# Designing an antibody against CutA

The target is the cation tolerance protein CutA from Betaproteobacteria, possibly a single domain of it. The site spans two helical stretches and their adjoining loops, mixing charged side chains with small alanines and glycines.

Target sequence: MSDSAAADTIIVLTNLPDREAALGLAQELVTRKLAACVNVLAAGTSVYRWRDKIETAQEVPVLVKTRAALYAEVEAAIIGRHPYELPEIIAVPVMRGLPEYLEWVVAETSISIG

Starting antibody Fv: VH: QVQLQQSGADLVRPGASVKLSCTASGFPITIYVMHWVKQRPEQGLEWIGRIDAVTGFAKYAPKFQDKATLTADTSSNTAYLQLSSLTSEDTAVYYCGRGPSIDSWGQGTTLTVSS VL: DIVMTQSQKLMSTSVGDRVSITCKASQIVTNFVAWYQQKPGQSPKPLIYLASKRYTGVPDRFTGSGSGTDFTLTINNVQSDDLADYFCLQSRKTPLTFGAGTKLELK

HC and LC mark heavy- and light-chain residues, numbered sequentially along each chain; residues without a chain label belong to the target. All structures and outcomes here come from computational prediction of the interface, not from measurement. Each step modifies the baseline, the best design so far.

## Step 1

Problem: HC Pro28, in CDR-H1, makes no steady target contact. What happens with glutamate in its place?

Solution: The design ranks better and becomes the baseline. HC Glu28 makes no steady contact either, so contacts do not explain the gain. Removing proline's backbone constraint may help the loop settle.

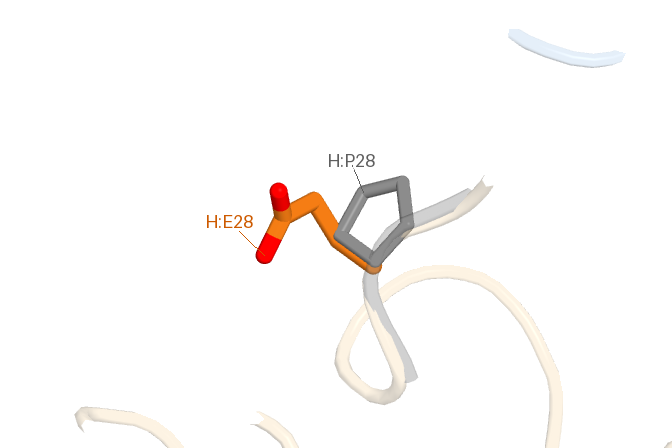
Glutamate in place of HC Pro28, with no target residue near enough to draw; close-ups show old side chains gray, new ones orange and target residues blue. Here and below, any dashes link polar atoms that lie close in one sampled model; a bond that most other predictions lack is treated as absent in the text.

## Step 2

Problem: LC Arg92, in CDR-L3, forms a salt bridge with Glu75, while HC Ser101 and HC Ile102, in CDR-H3, lack steady contacts. How does the design fare with tyrosine, histidine and leucine in their respective places?

Solution: It ranks far worse, and the baseline stays. No reliable binding arrangement is predicted. Tyrosine cannot form the salt bridge, but that alone does not establish the cause.

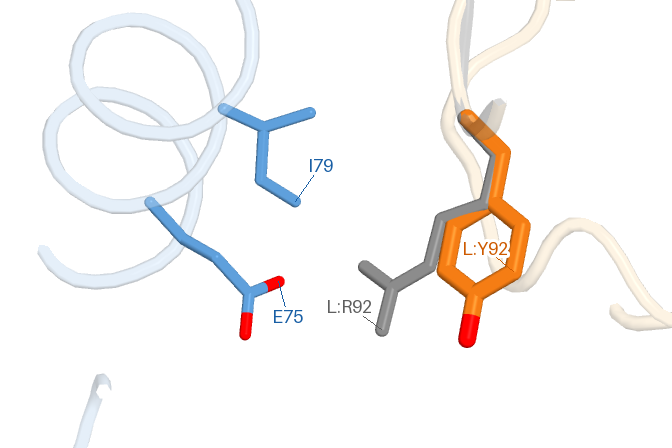
Tyrosine in place of LC Arg92, overlaid on the earlier pose beside Glu75 and Ile79.

## Step 3

Problem: HC Val33, in CDR-H1, rests against Gly80 and Arg81. HC Lys59 grazes Pro83 and Tyr84, framework LC Tyr49 grazes Glu73, and LC Ser91 grazes Ile79. What follows from alanine, glutamine, tryptophan and aspartate, respectively, in their places?

Solution: The result ranks far worse and is dropped. The antibody sits differently: LC Trp49 meets Ala107, Ser110 and Ile111, LC Asp91 makes a backbone hydrogen bond to Arg67, and HC Gln59 brushes Ala72 and Glu73. HC Ala33 has no steady contact, so lost packing may help unseat the original pose.

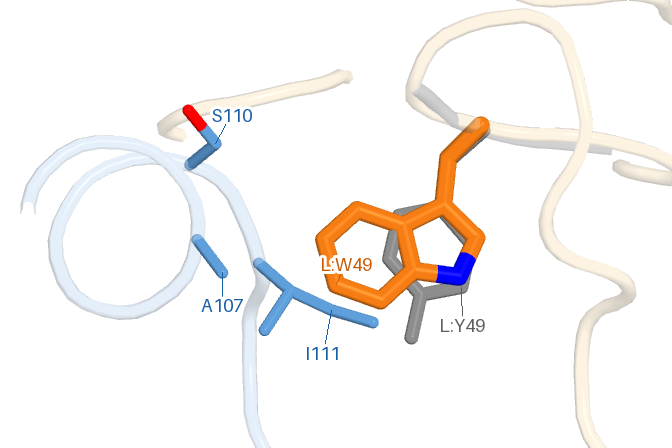
Tryptophan in place of LC Tyr49 near Ala107, Ser110 and Ile111, with the old binder overlaid on the new pose.

## Step 4

Problem: LC Phe32, in CDR-L1, lies against Glu75, Ala76 and Ile79; HC Ala58 and HC Ser101 have no steady partners. What is the effect of isoleucine, threonine and histidine in their respective places?

Solution: This design ranks better, and all three changes carry forward. LC Ile32 packs only against Ala76, HC His101 brushes Arg32, Glu73 and Ala76, and HC Thr58 remains uninvolved. Although HC Val33 leaves Gly80, LC Tyr49 gains a hydrogen bond to Glu73, HC Lys59 settles against Pro83, and HC Pro100 reaches Arg32. The smaller isoleucine may let neighbors fit more closely, though its contribution is not isolated.

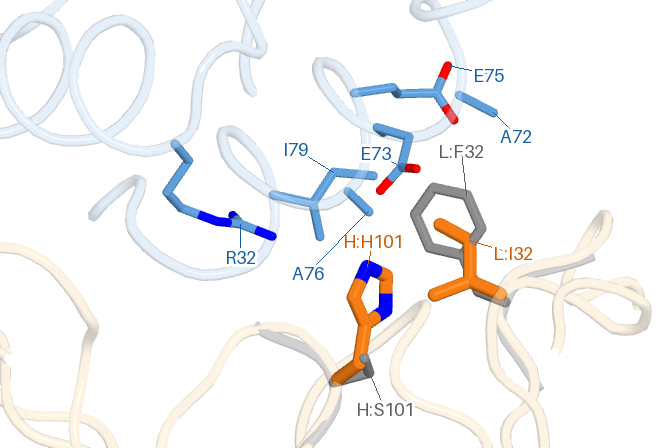
Isoleucine in place of LC Phe32 and histidine in place of HC Ser101, near Arg32, Glu73, Glu75, Ala76 and Ile79.

## Step 5

Problem: HC Val33 touches Arg81. In CDR-H2, HC Asp52 both packs and forms a salt bridge with Arg81, and HC Phe57 rests on Pro83. What do leucine, glutamate and arginine do in their respective places?

Solution: The design ranks far worse, leaving the baseline unchanged. HC Leu33 contacts Gly80 and Arg81, HC Glu52 keeps the salt bridge, and HC Arg57 forms one with Asp18. But the pose shifts: HC Thr30 loses its backbone hydrogen bond to Arg81, and HC Arg50 loses its bond to Ile79 and packing on Gly80. Longer side chains may crowd Arg81.

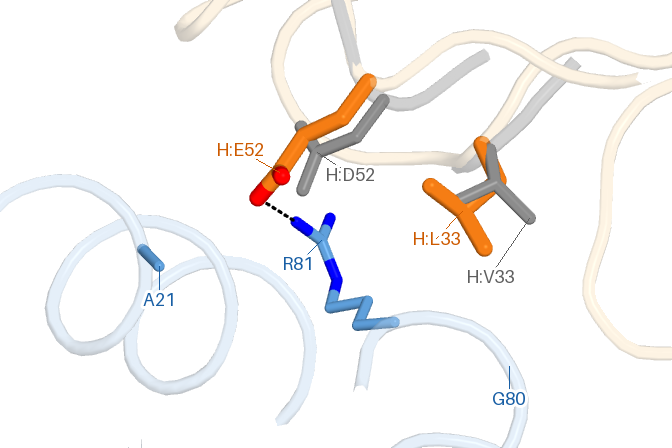
Glutamate in place of HC Asp52 and leucine in place of HC Val33, near Ala21, Gly80 and Arg81.

## Step 6

Problem: HC Thr55 contacts Glu20 and Ala21, HC Phe57 contacts Pro83, and CDR-H3's HC Pro100 contacts Arg32, Ala76 and Ala77. How do serine, methionine and leucine compare in their respective places?

Solution: Together they rank far worse and are discarded. HC Ser55 keeps the old partners, HC Met57 adds Pro17 and Ala21, and HC Leu100 touches Ala76 and Gly80. HC Arg50 loses its hold on Ile79 and Gly80, and HC Asp52 its packing against Arg81. Compact, rigid proline may suit the alanine surface better than leucine does.

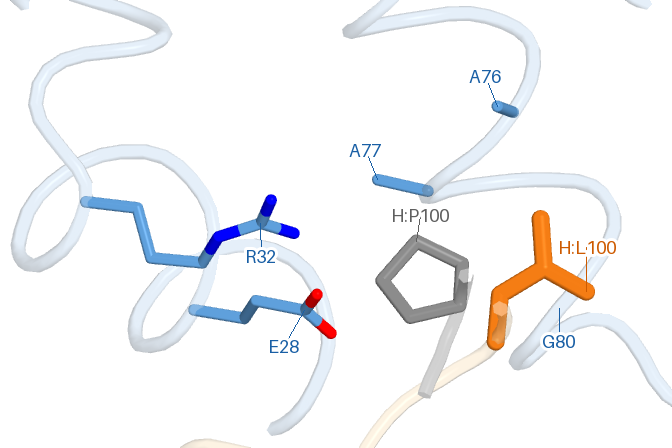
Leucine in place of HC Pro100, near Arg32, Ala76, Ala77 and Gly80.

## Step 7

Problem: HC Thr30 makes a backbone hydrogen bond to Arg81, and HC Pro100 touches Arg32, Ala76 and Ala77. LC Tyr49 hydrogen-bonds to Glu73, while LC Leu50, in CDR-L2, lies against Ala72 and Glu73. What comes of glutamate, tyrosine, asparagine and glutamine in their respective places?

Solution: The variant ranks far worse, so the baseline stands. Its placement is too uncertain to assign contacts. A bulky ring at HC position 100 or lost light-chain packing could be responsible.

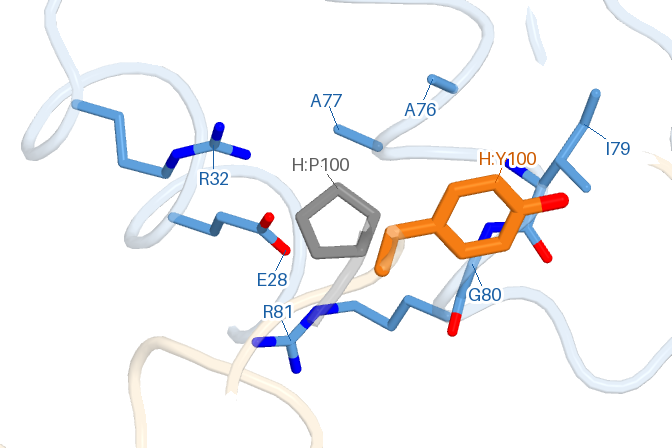
Tyrosine in place of HC Pro100, overlaid on the earlier pose near Arg32, Ala76, Ala77 and Arg81.

## Step 8

Problem: HC Tyr32, in CDR-H1, lies against the target's Arg32. What happens with alanine in its place?

Solution: This single change ranks far worse and is not kept. HC Ala32 only grazes Arg81, and neighboring HC Ile31 loses its packing against Gln27 and Glu28 and its backbone hydrogen bond to Arg81. The ring probably both offers arginine a broad surface and holds the loop in position.

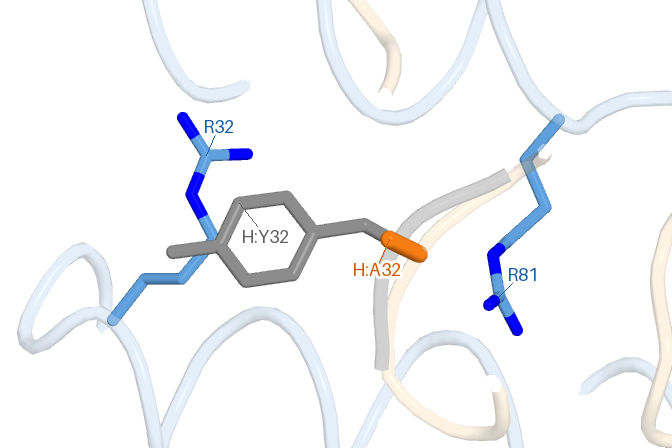
Alanine in place of HC Tyr32, near the target's Arg32 and Arg81.

## Step 9

Problem: HC Thr55 touches Glu20 and Ala21, while HC Phe57 and HC Lys59 touch Pro83. How does CDR-H2 fare with tryptophan, methionine and tryptophan in their respective places?

Solution: The design ranks far worse, and the baseline remains. HC Trp55 adds Pro17 and Pro83, HC Met57 stays on Pro83, and HC Trp59 adds Arg81. Meanwhile, HC Val54 leaves Glu20 and HC Pro100 leaves Arg32. The contacts do not clearly explain so large a drop, though the added rings may fit awkwardly.

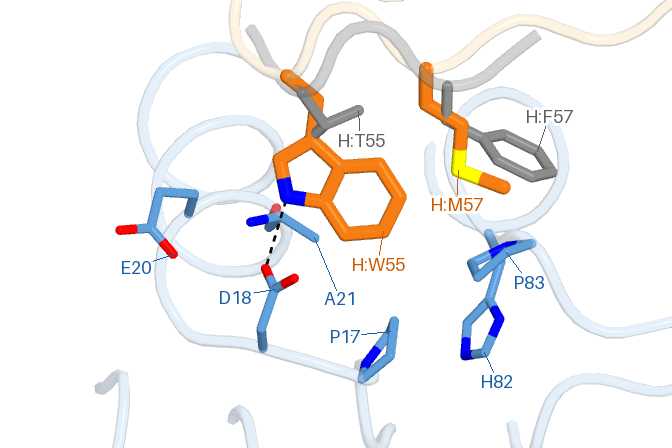
Tryptophan in place of HC Thr55 and methionine in place of HC Phe57, near Pro17, Glu20, Ala21 and Pro83.

## Step 10

Problem: HC Phe57 rests on Pro83, and LC Arg92 pairs with Glu75 while touching Ile79. HC Ile102 and LC Lys93 have no steady contacts. What results from arginine, tyrosine, leucine and arginine in their respective places?

Solution: The combination ranks better and becomes the baseline. HC Arg57 keeps Pro83 and adds a salt bridge to Asp18, while HC Lys59 gains a hydrogen bond to Pro83's backbone. LC Tyr92 keeps Ile79 without the salt bridge, LC Arg93 brushes Glu85, and HC Leu102 stays uninvolved. HC Val54 leaves Glu20, and HC Pro100 leaves Arg32.

Arginine plausibly suits HC position 57 because its stem can cover proline while its charged tip reaches aspartate. Yet it also appears in step 5, and this baseline now contains every change from step 2, so their value apparently depends on the surrounding sequence.

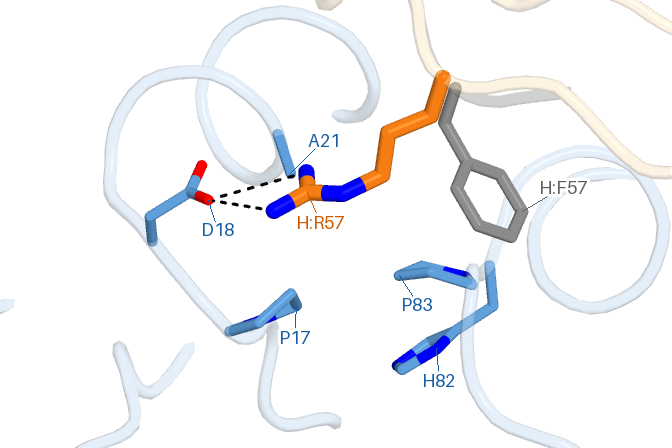
Arginine in place of HC Phe57, near Pro17, Asp18, Ala21 and Pro83.

## Step 11

Problem: HC Arg50, in CDR-H2, packs against Gly80 and hydrogen-bonds to the backbone of Gly80 and His82. What does asparagine do in its place?

Solution: The ranking is about the same, and arginine stays. HC Asn50 merely brushes Gly80, while HC Lys59 moves its hydrogen bond from the backbone of Pro83 to that of His82. That may partly compensate, and arginine's bonds appear dispensable here.

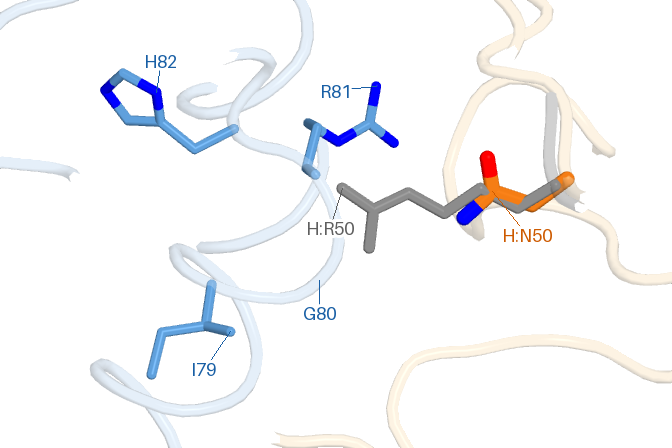
Asparagine in place of HC Arg50, near Ile79, Gly80, Arg81 and His82.

## Step 12

Problem: HC Val33 contacts Arg81, HC Arg50 bonds to Gly80 and His82, and LC Leu50 contacts Ala72 and Glu73. How do leucine, tyrosine and isoleucine perform in their respective places?

Solution: They rank far worse and are set aside. HC Leu33 keeps Arg81, HC Tyr50 only grazes Gly80 and Arg81, and LC Ile50 adds Ala76. HC Thr30 loses its bond to Arg81, HC Asp52 its packing there, and HC Val54 its contact with Gly24. Since asparagine is tolerated at HC position 50, crowding seems likelier than the loss of arginine's bonds.

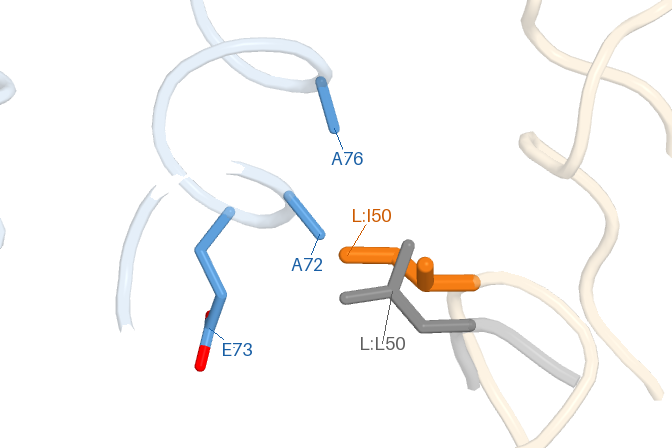
Isoleucine in place of LC Leu50, near Ala72, Glu73 and Ala76.

## Step 13

Problem: HC Val54 sits against Gly24, HC Arg57 engages Asp18 and Pro83, and CDR-H3's HC Asp103 has no steady partner. What follows from asparagine, alanine and glutamate in their respective places?

Solution: The variant ranks far worse and is not adopted. HC Asn54 brushes Glu20, Gly24 and Arg81, while HC Ala57 and HC Glu103 lack steady contacts. HC Thr30's bond to Arg81 disappears, as does packing by HC Arg50 on Gly80 and HC Asp52 on Arg81. Losing both nonpolar packing and a salt bridge probably loosens CDR-H2.

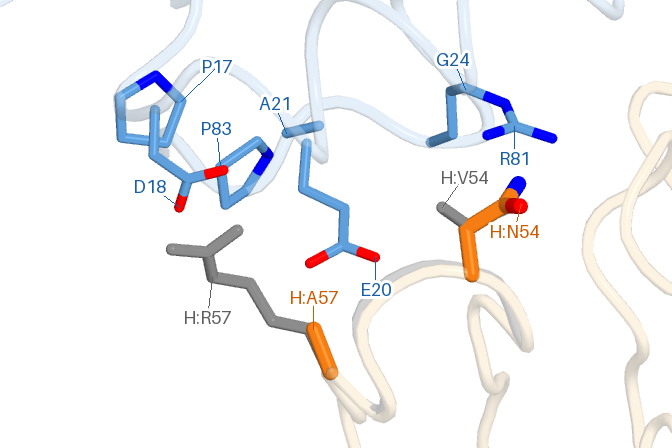
Asparagine in place of HC Val54 and alanine in place of HC Arg57, near Asp18, Glu20, Gly24, Arg81 and Pro83.

## Step 14

Problem: HC Tyr32 contacts the target's Arg32, HC Arg50 bonds to Gly80 and His82, and LC Leu50 contacts Ala72 and Glu73. LC Thr56, in CDR-L2, lacks steady contacts. What happens with leucine, tyrosine, tyrosine and proline in their respective places?

Solution: The design ranks far worse, so the baseline holds. The prediction settles on no dependable pose. Losing the ring at HC position 32 is a plausible cause given step 8, but the other changes may contribute.

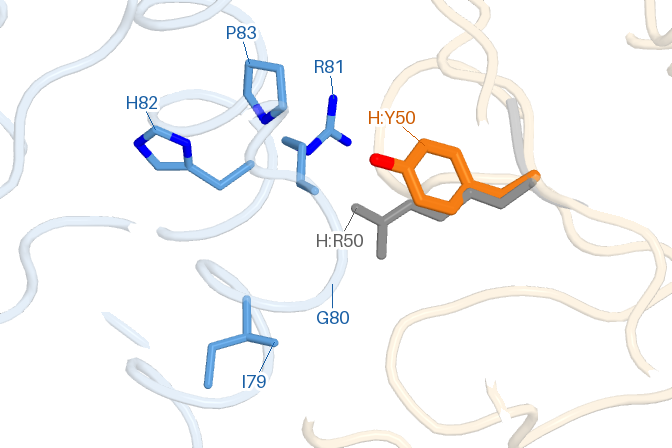
Tyrosine in place of HC Arg50, overlaid on the earlier pose near Gly80, Arg81 and His82.

## Step 15

Problem: HC Tyr32 rests against the target's Arg32. How does tryptophan compare in its place?

Solution: The two rank about level, and tyrosine is retained. HC Trp32 also packs against Arg32, suggesting that an aromatic face matters more than tyrosine's hydroxyl.

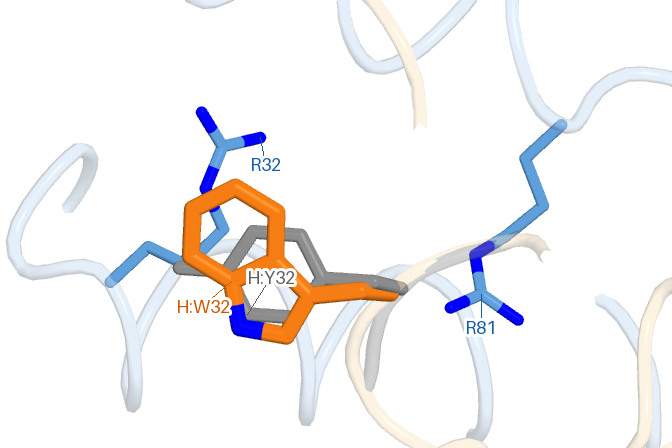
Tryptophan in place of HC Tyr32, near the target's Arg32 and Arg81.

## The resulting design

The best design comes from step 10 and ranks far better than the start, with a confidently predicted interface. It carries HC Glu28, Arg57, Thr58, His101 and Leu102, together with LC Ile32, Tyr92 and Arg93.

Final sequence: VH: QVQLQQSGADLVRPGASVKLSCTASGFEITIYVMHWVKQRPEQGLEWIGRIDAVTGRTKYAPKFQDKATLTADTSSNTAYLQLSSLTSEDTAVYYCGRGPHLDSWGQGTTLTVSS VL: DIVMTQSQKLMSTSVGDRVSITCKASQIVTNIVAWYQQKPGQSPKPLIYLASKRYTGVPDRFTGSGSGTDFTLTINNVQSDDLADYFCLQSYRTPLTFGAGTKLELK

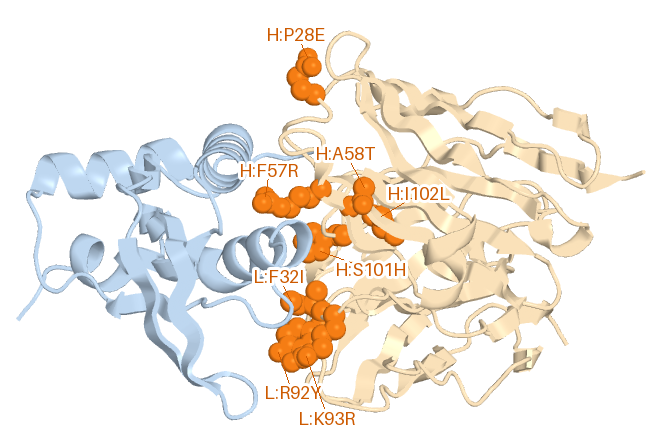
The whole final complex, with the target pale blue, the binder pale orange and side chains that differ from the start as orange spheres.

## What this target wants from a binder

The predictions favor a close fit around Arg81: backbone hydrogen bonds from HC Thr30 and HC Ile31, a compact valine at HC position 33, and a short acidic partner in HC Asp52. They also favor an aromatic ring at HC position 32 against the target's Arg32.

The favored designs cover glycine and alanine surfaces with modest side chains: HC Val54, HC Thr55, HC Pro100, LC Ile32 and LC Leu50. Long basic residues at HC positions 57 and 59 serve Asp18 and Pro83, LC Tyr49 and LC Lys53 provide polar partners for Glu73, and LC Tyr92 covers Ile79. HC position 50 accepts arginine or asparagine.

The clearest thing to avoid is stripping the ring from HC position 32. Evidence from grouped changes also argues, less firmly, against extra bulk near Arg81, at HC position 100 or along CDR-H2. The predictions favor keeping the whole interface seated over adding contacts at any one residue.